User: A lone tryptophan stands out at one end of this largely helical site on an Enterococcus mobilization protein. I want to understand how an 86-residue minibinder fits there.
The target sequence: MNDEMLKNQQEIVKVEKHQEKLSNEKRVLEEKLLQLQDVLQKGFQQLAESKHEALQRGYTSTQWLHKNNETKQHIFQRQLRQANEELNHTYNKAIQKLETEREELQAQWRNLSWD
The starting binder: MKKEKKEEIEEIFNQSPNKEEAWWEADTLEEVLEKIITGDDGDDDDEYPPIRKFGSRELKMALKILRNYKKLLKEEYEAQEEEEEK

A model of the two together, with the target as the first chain:
Amino acid sequence: MNDEMLKNQQEIVKVEKHQEKLSNEKRVLEEKLLQLQDVLQKGFQQLAESKHEALQRGYTSTQWLHKNNETKQHIFQRQLRQANEELNHTYNKAIQKLETEREELQAQWRNLSWD
Amino acid sequence: MKKEKKEEIEEIFNQSPNKEEAWWEADTLEEVLEKIITGDDGDDDDEYPPIRKFGSRELKMALKILRNYKKLLKEEYEAQEEEEEK
Repeated sequence: MNDEMLKNQQEIVKVEKHQEKLSNEKRVLEEKLLQLQDVLQKGFQQLAESKHEALQRGYTSTQWLHKNNETKQHIFQRQLRQANEELNHTYNKAIQKLETEREELQAQWRNLSWD
Repeated sequence: MKKEKKEEIEEIFNQSPNKEEAWWEADTLEEVLEKIITGDDGDDDDEYPPIRKFGSRELKMALKILRNYKKLLKEEYEAQEEEEEK
């Protein structure tokens, strides 16, 4: 193995390590956004159940009971979907750039090994 | 301060253990997201810096959503306690 092939192999390893690092970061962050989505869903469900119980106890026509939590839930969930989409775009773009770099280095390796 | 915060939340939610659990679950997730955003948990690599350390706007949006949710949850259950005491 000559010095050019060794340098090429070292660059391939660096790109592959970076791809793994970005994939791990994306996975961790996606898990946290899924946890947030679950937190929001459970929390608004519990609020709705709380208001239902108040109605069964005879609490009617209060400002608290008529507050529109569904609108706030929709806003939070929309903002979370947007954040999730932007996160995926950011990481997928970086990962694809590294994949293109890896493919170029592999082509260079094949050319070097031809000799 | 952490003990003081816990006592405050327990006083607000003392009749609603499921609601207190939801608030603490959100509070725990907030702490995790803050550590991820600040990079408090890892080494920097100048050649391949982690994306989270560049002030990921997406994570800051998620953190703001979570903080607004915690505020809404606290306000809703404070209002519920006031109505039930009447």

Reply: That is the target's Trp64. The binder's third helix runs past it and along a hydrophobic stretch including the target's Leu47, Phe44 and Phe76, with the second helix alongside. All structures and binding effects here come from computation, not measurement.

User: What does the mutation I12L do in the binder's first helix?

Reply: It is predicted to stabilize the complex and is carried forward. Neither side chain keeps a lasting contact with the target. Elsewhere, binder Lys19 meets target Gln46, and binder Asp43 forms a salt bridge with target Lys21 while nearing the like-charged Glu25. Leucine favors helices, so the benefit may be indirect.

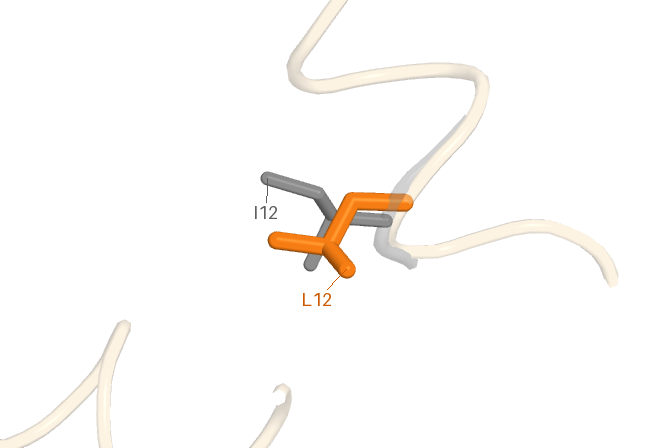
I12L has no target residue near enough to draw; close-ups show old side chains in gray, new ones in orange and target residues in blue. Each close-up shows one of several predicted models, with close polar atoms joined by dashes; the text goes by what most predictions agree on, which may be fewer bonds.

User: What about adding P49R/L73M, in the loop and third helix?

Reply: This candidate is superior by the score and becomes the best design so far. Arg49 gives up proline's faint contact with target His18. Met73 keeps leucine's contact with target Leu47 and also reaches Phe44, plausibly through its longer, flexible chain. Binder Phe54 settles against target Thr90 and Tyr91, and binder Tyr77 hydrogen-bonds to the backbone of Leu47, while the contacts gained with I12L disappear. Neither mutation can be credited alone.

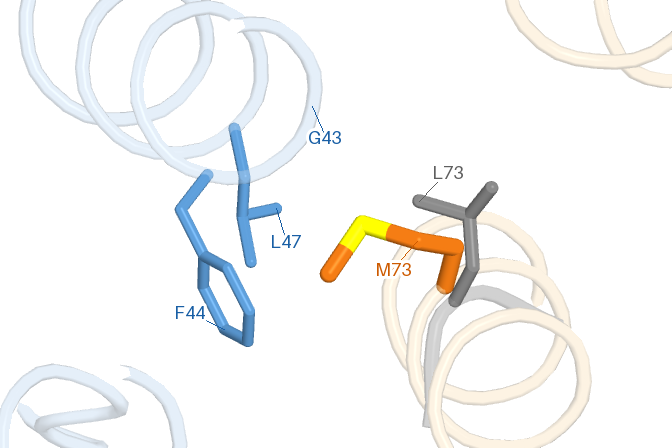
L73M is shown with target Gly43, Phe44 and Leu47.

User: And E58M/I65Y, both in the third helix?

Reply: The pair is far inferior by the score and is dropped. Glu58 lay against target Glu86 and Leu87 and hydrogen-bonded to Thr90, whereas Met58 meets only Ala83. Tyr65 keeps target Gln79 and Leu80 but loses Phe76. The binder shifts, and its Tyr69 leaves target Phe44 and Phe76. Relieving the repulsion from Glu86 apparently cannot offset these losses.

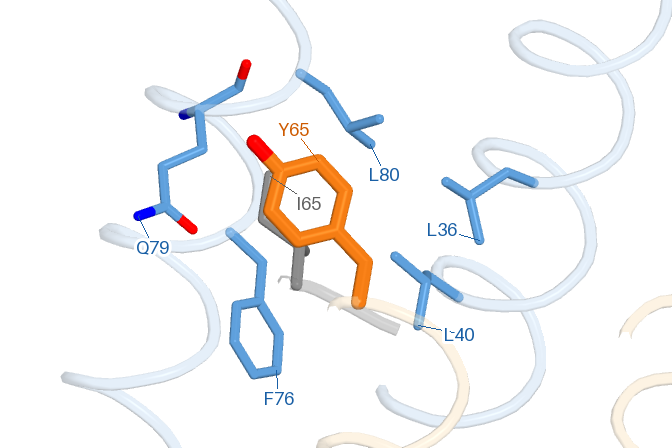
I65Y is shown with target Leu36, Leu40, Phe76, Gln79 and Leu80.

User: How does L66V fare in the same helix?

Reply: It is predicted to destabilize the complex, so leucine stays. Both residues touch target Leu36, but binder Glu25 loses target Val39, and binder Tyr77 loses its hydrogen bond. Shorter and less suited to a helix, valine may support this face less well.

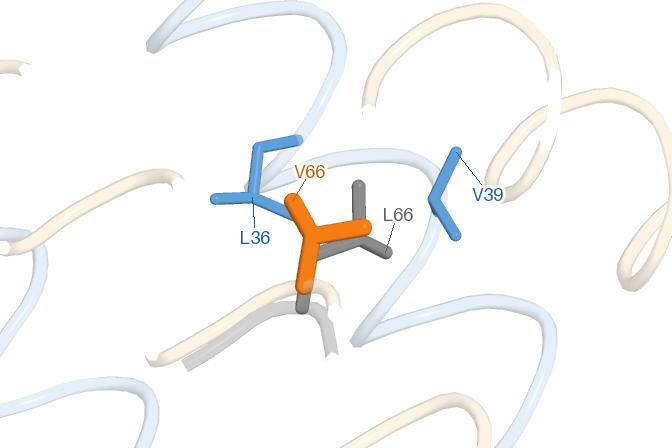
L66V appears beside target Leu36 and Val39.

User: What happens with N18G in the second helix?

Reply: The score is essentially unchanged, and the mutation is not kept. The hydrogen bond to target Gln46 comes from the binder's backbone, so glycine makes it too.

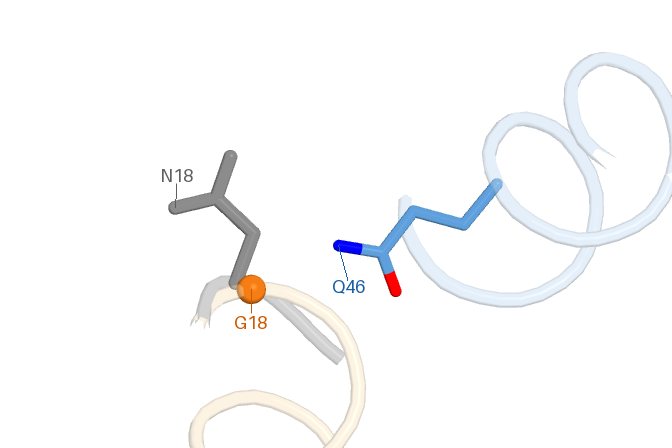
N18G appears beside target Gln46.

User: And E11V in the first helix?

Reply: It is predicted to destabilize the complex greatly and is set aside. Neither residue has a persistent target contact, yet binder Tyr77 loses its hold on target Leu47. The contacts at position 11 don't explain this, though valine may disturb the binder's own helix.

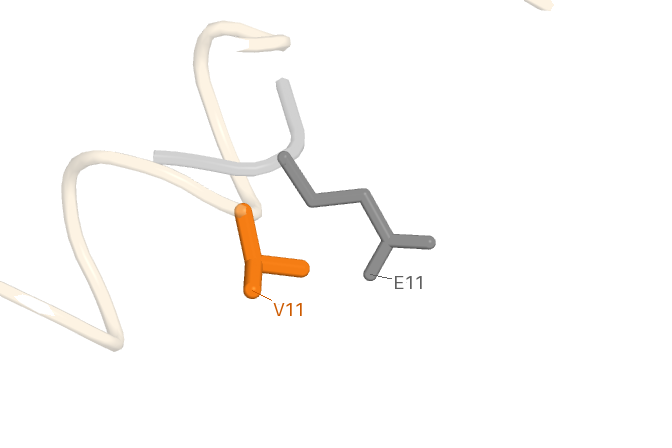
E11V is shown with no target residue close enough to draw.

User: What does L29Y do in the second helix?

Reply: By the score it is far inferior, so leucine remains. The binder's Leu29 nestles against target Lys32, Gln35 and Leu36. Tyrosine keeps only Gln35 and picks up Val39, while binder Lys19 and Tyr77 let go of target Ser50 and Leu47. The ring may be too bulky to lie between the helices.

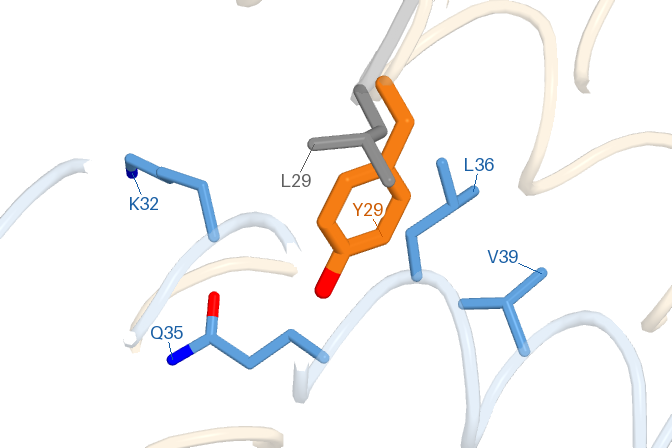
L29Y is shown with target Lys32, Gln35, Leu36 and Val39.

User: How about I36E/A79Q, in the second and third helices?

Reply: The candidate is about level by the score and is not adopted. Glu36 touches target Leu29 as isoleucine did. Gln79 stays against target Trp64 and adds a hydrogen bond to Lys67, and binder Arg52 forms a salt bridge with target Glu25. These polar gains may be worth little, or may offset a cost of the glutamate.

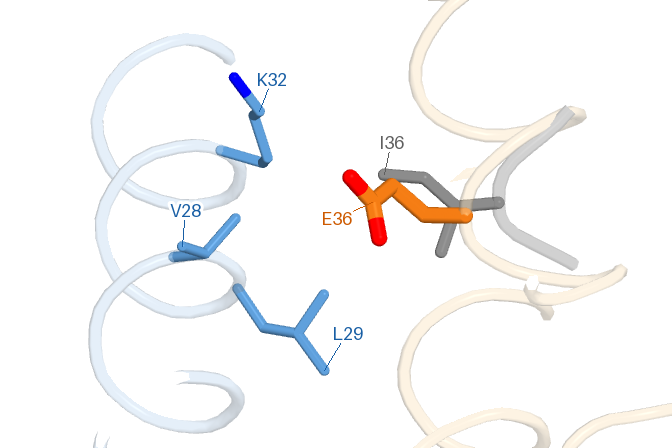
I36E is shown with target Val28, Leu29 and Lys32.

User: What about Y48N in the loop?

Reply: It makes no real difference to the score, and tyrosine stays. The ring rested on target Lys21, which asparagine only grazes. That contact seems dispensable, although small gains elsewhere, such as binder Glu83 meeting target Ser61, could compensate.

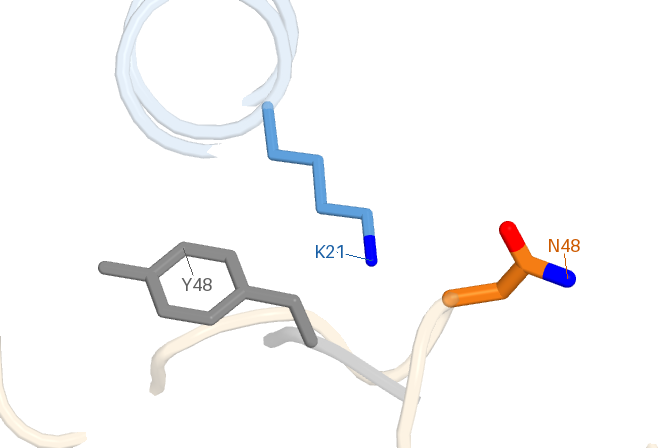
Y48N appears beside target Lys21, with the old binder laid onto the new pose.

User: And Y69M in the third helix?

Reply: Destabilization of the complex is predicted, so it is not kept. Tyr69 spans target Val39, Leu40, Gly43, Phe44 and Phe76. Methionine retains only Phe76 and turns to Gln79 and Leu80 as the binder moves. A broad ring probably suits the hollow left by the target's glycine better than a thin chain does.

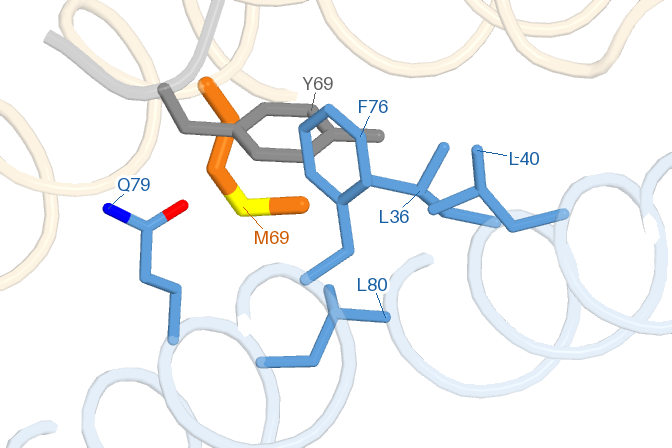
Y69M is shown with target Leu36, Leu40, Phe76, Gln79 and Leu80, with the old binder laid onto the new pose.

User: What comes of Y48V/R57Q, in the loop and third helix?

Reply: The score hardly moves, and the best design so far stands. Val48 merely brushes target Lys21 and Glu25, and Gln57 gives up arginine's salt bridge with target Glu86. Neither original contact appears essential, perhaps because water competes for such charged partners.

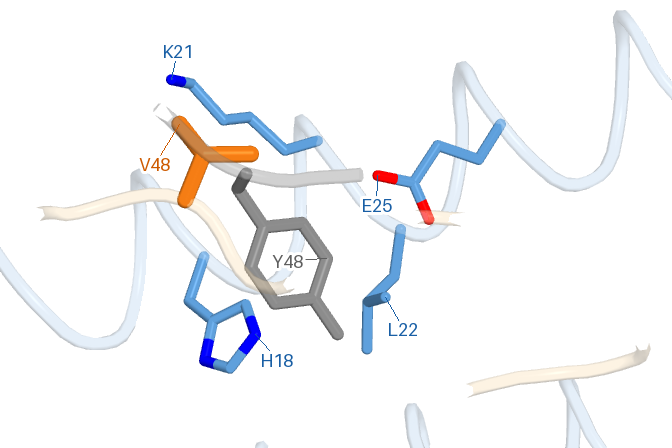
Y48V is shown with target His18, Lys21, Leu22 and Glu25.

User: And Y48F/E76P, also in the loop and third helix?

Reply: This pair is far inferior by the score and is discarded. The binder can no longer be placed reliably, so its new contacts are unknown. Glu76 had formed salt bridges with target Lys51 and Lys67 and hydrogen bonds with Trp64. Proline removes the charge and tends to break helices, making it the likelier cause, though it is not tested alone.

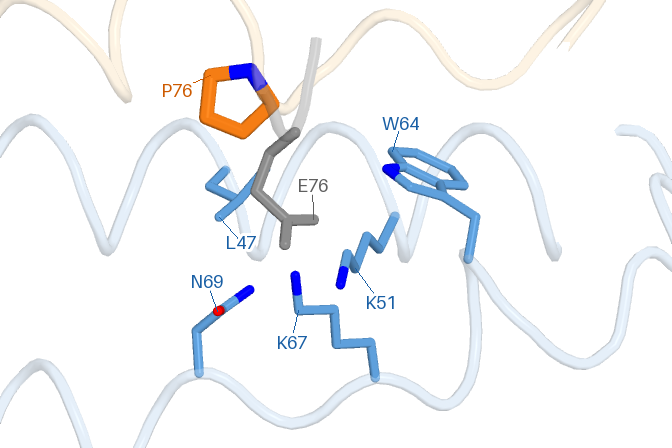
E76P is shown with target Leu47, Lys51, Trp64, Lys67 and Asn69, with the variant laid onto the earlier pose.

User: What does E47W do in the loop?

Reply: The candidate roughly ties by the score and is not retained. Glutamate skims target Lys21, and tryptophan skims target Glu25. The large ring apparently finds no pocket to fill.

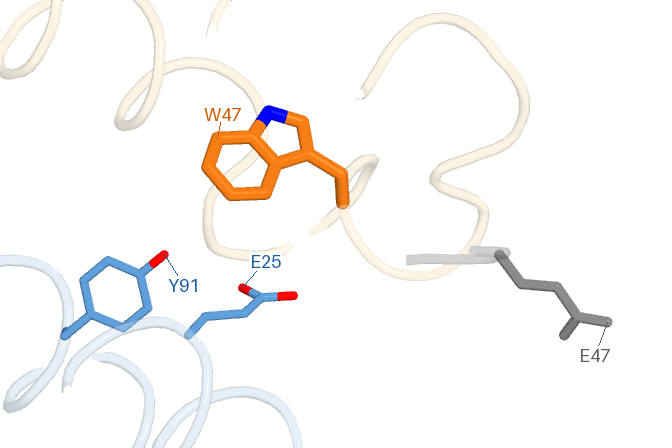
E47W appears with target Glu25 and Tyr91, with the old binder laid onto the new pose.

User: How does L33E/Y69I fare, in the second and third helices?

Reply: A large destabilization is predicted, and both are dropped. No dependable binding arrangement emerges. Leu33 only grazed target Lys32, but a charge there might upset the binder's own packing. Isoleucine probably cannot cover the hydrophobic patch under Tyr69, consistent with Y69M, though the two effects are not separated.

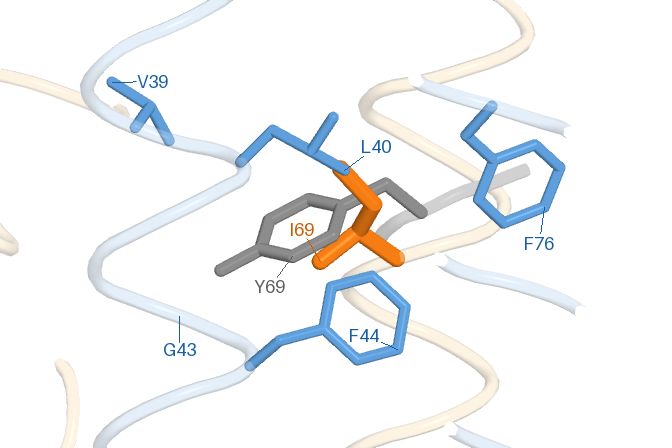
Y69I is shown with target Val39, Leu40, Gly43, Phe44 and Phe76.

User: What about A26L/P50Y, in the second helix and loop?

Reply: The result is much inferior by the score, and neither is kept. Leu26 presses on target Val39, which alanine scarcely reached. Pro50 lay against target Glu25; Tyr50 makes a backbone hydrogen bond with it and meets Lys21 and Leu22. Meanwhile binder Tyr69 loses Val39, and binder Phe54 loses target Thr90 and Tyr91. The added bulk may displace more valuable contacts.

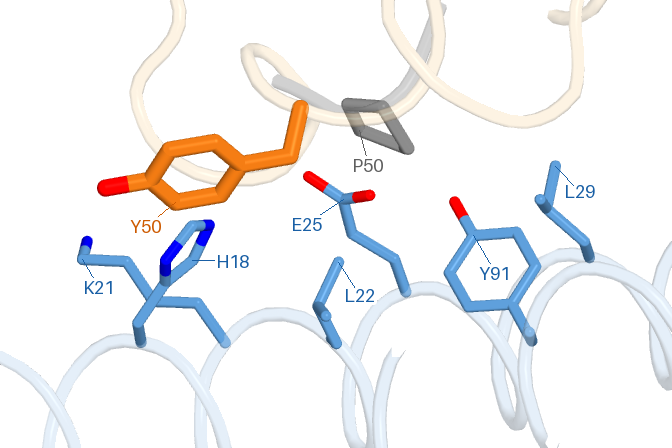
P50Y is shown with target residues including Lys21, Leu22, Glu25 and Tyr91.

User: And K19R/Y48L, in the same two regions?

Reply: They are predicted to destabilize the complex substantially and are left out. Arg19 preserves lysine's hydrogen bond to target Ser50, while Leu48 loses target Lys21. Farther off, binder Tyr69 loses target Phe76, and binder Glu76 loses its salt bridge to Lys51 and backbone bond to Trp64. Position 48 tolerates other residues, which points tentatively to arginine, but the local contacts leave the size unexplained.

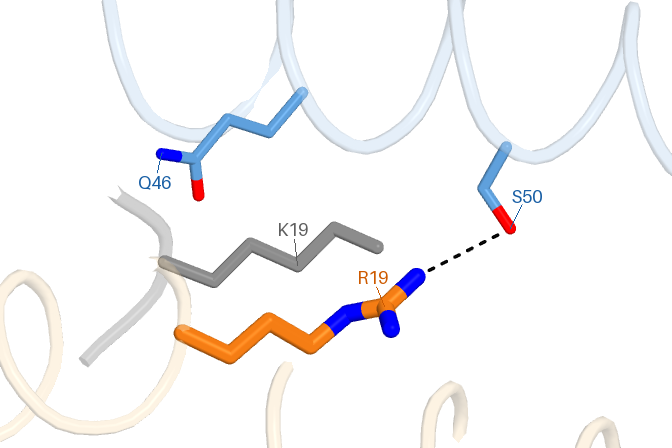
K19R appears with target Gln46 and Ser50.

User: What does F54W/G55R do at the start of the third helix?

Reply: It is far inferior by the score and is not taken up. The binder's placement becomes uncertain. Phe54 had fitted among target Leu22, Thr90, Tyr91 and Ala94, with Gly55 just within reach of Leu87 and Tyr91. Either larger side chain could crowd this corner.

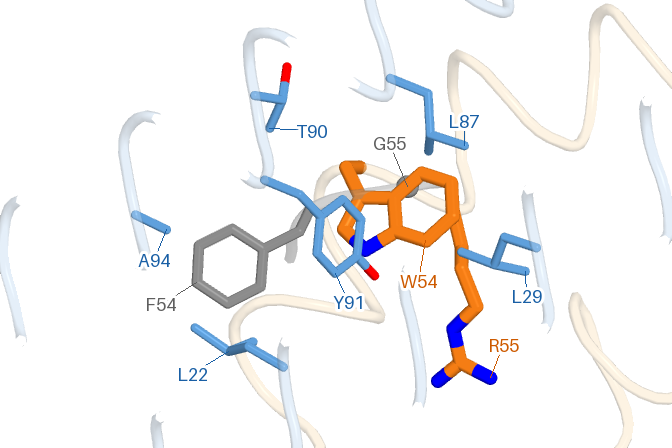
F54W/G55R is shown with target residues including Leu22, Leu87, Thr90, Tyr91 and Ala94, with the variant laid onto the earlier pose.

User: And E25N/M61N, in the second and third helices?

Reply: Strong destabilization is predicted, so both are discarded. No trustworthy complex emerges. Binder Glu25 lay on target Val39 despite the nearby negative Asp38, and Met61 covered target Ala83. Short, polar asparagines may cover these surfaces poorly and weaken both helices.

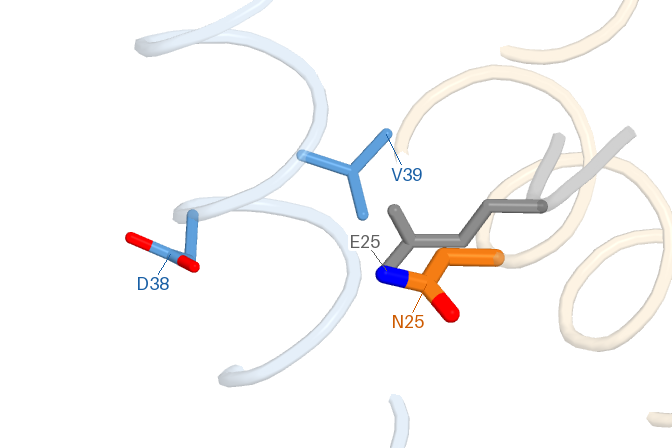
E25N appears with target Asp38 and Val39.

User: Which design is best overall?

Reply: The one carrying I12L/P49R/L73M. It is far superior to the start by the score, and its interface is predicted with confidence.
Its sequence: MKKEKKEEIEELFNQSPNKEEAWWEADTLEEVLEKIITGDDGDDDDEYRPIRKFGSRELKMALKILRNYKKLMKEEYEAQEEEEEK

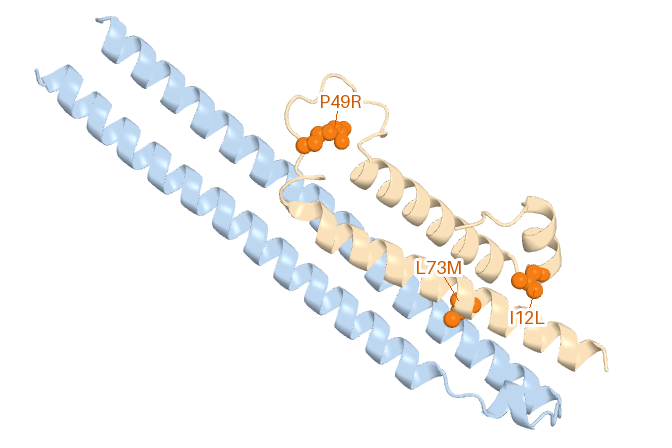
The final complex has the target in pale blue, the binder in pale orange and the changed side chains as orange spheres.

User: What does this target want from a binder?

Reply: The predictions favor a long helix with well-fitted hydrophobic side chains. They support an aromatic Tyr69 over target Gly43 and Phe44, and aliphatic Leu29 and Leu66 against target Leu36. Evidence from paired mutations also favors Phe54 near target Tyr91, Ile65 near Phe76, and Met73 across Phe44 and Leu47. At the polar end, the models favor Glu76 between target Lys51 and Lys67 beside Trp64, with Tyr77 bonded to the backbone of Leu47.

Binder positions 18, 47 and 48 look more forgiving. The predictions argue against extra bulk at snug positions, proline within the long helix, and trading established packing merely to remove a like charge. Even positions away from the target deserve care, since the modelled complex responds to mutations at binder residues 11 and 12.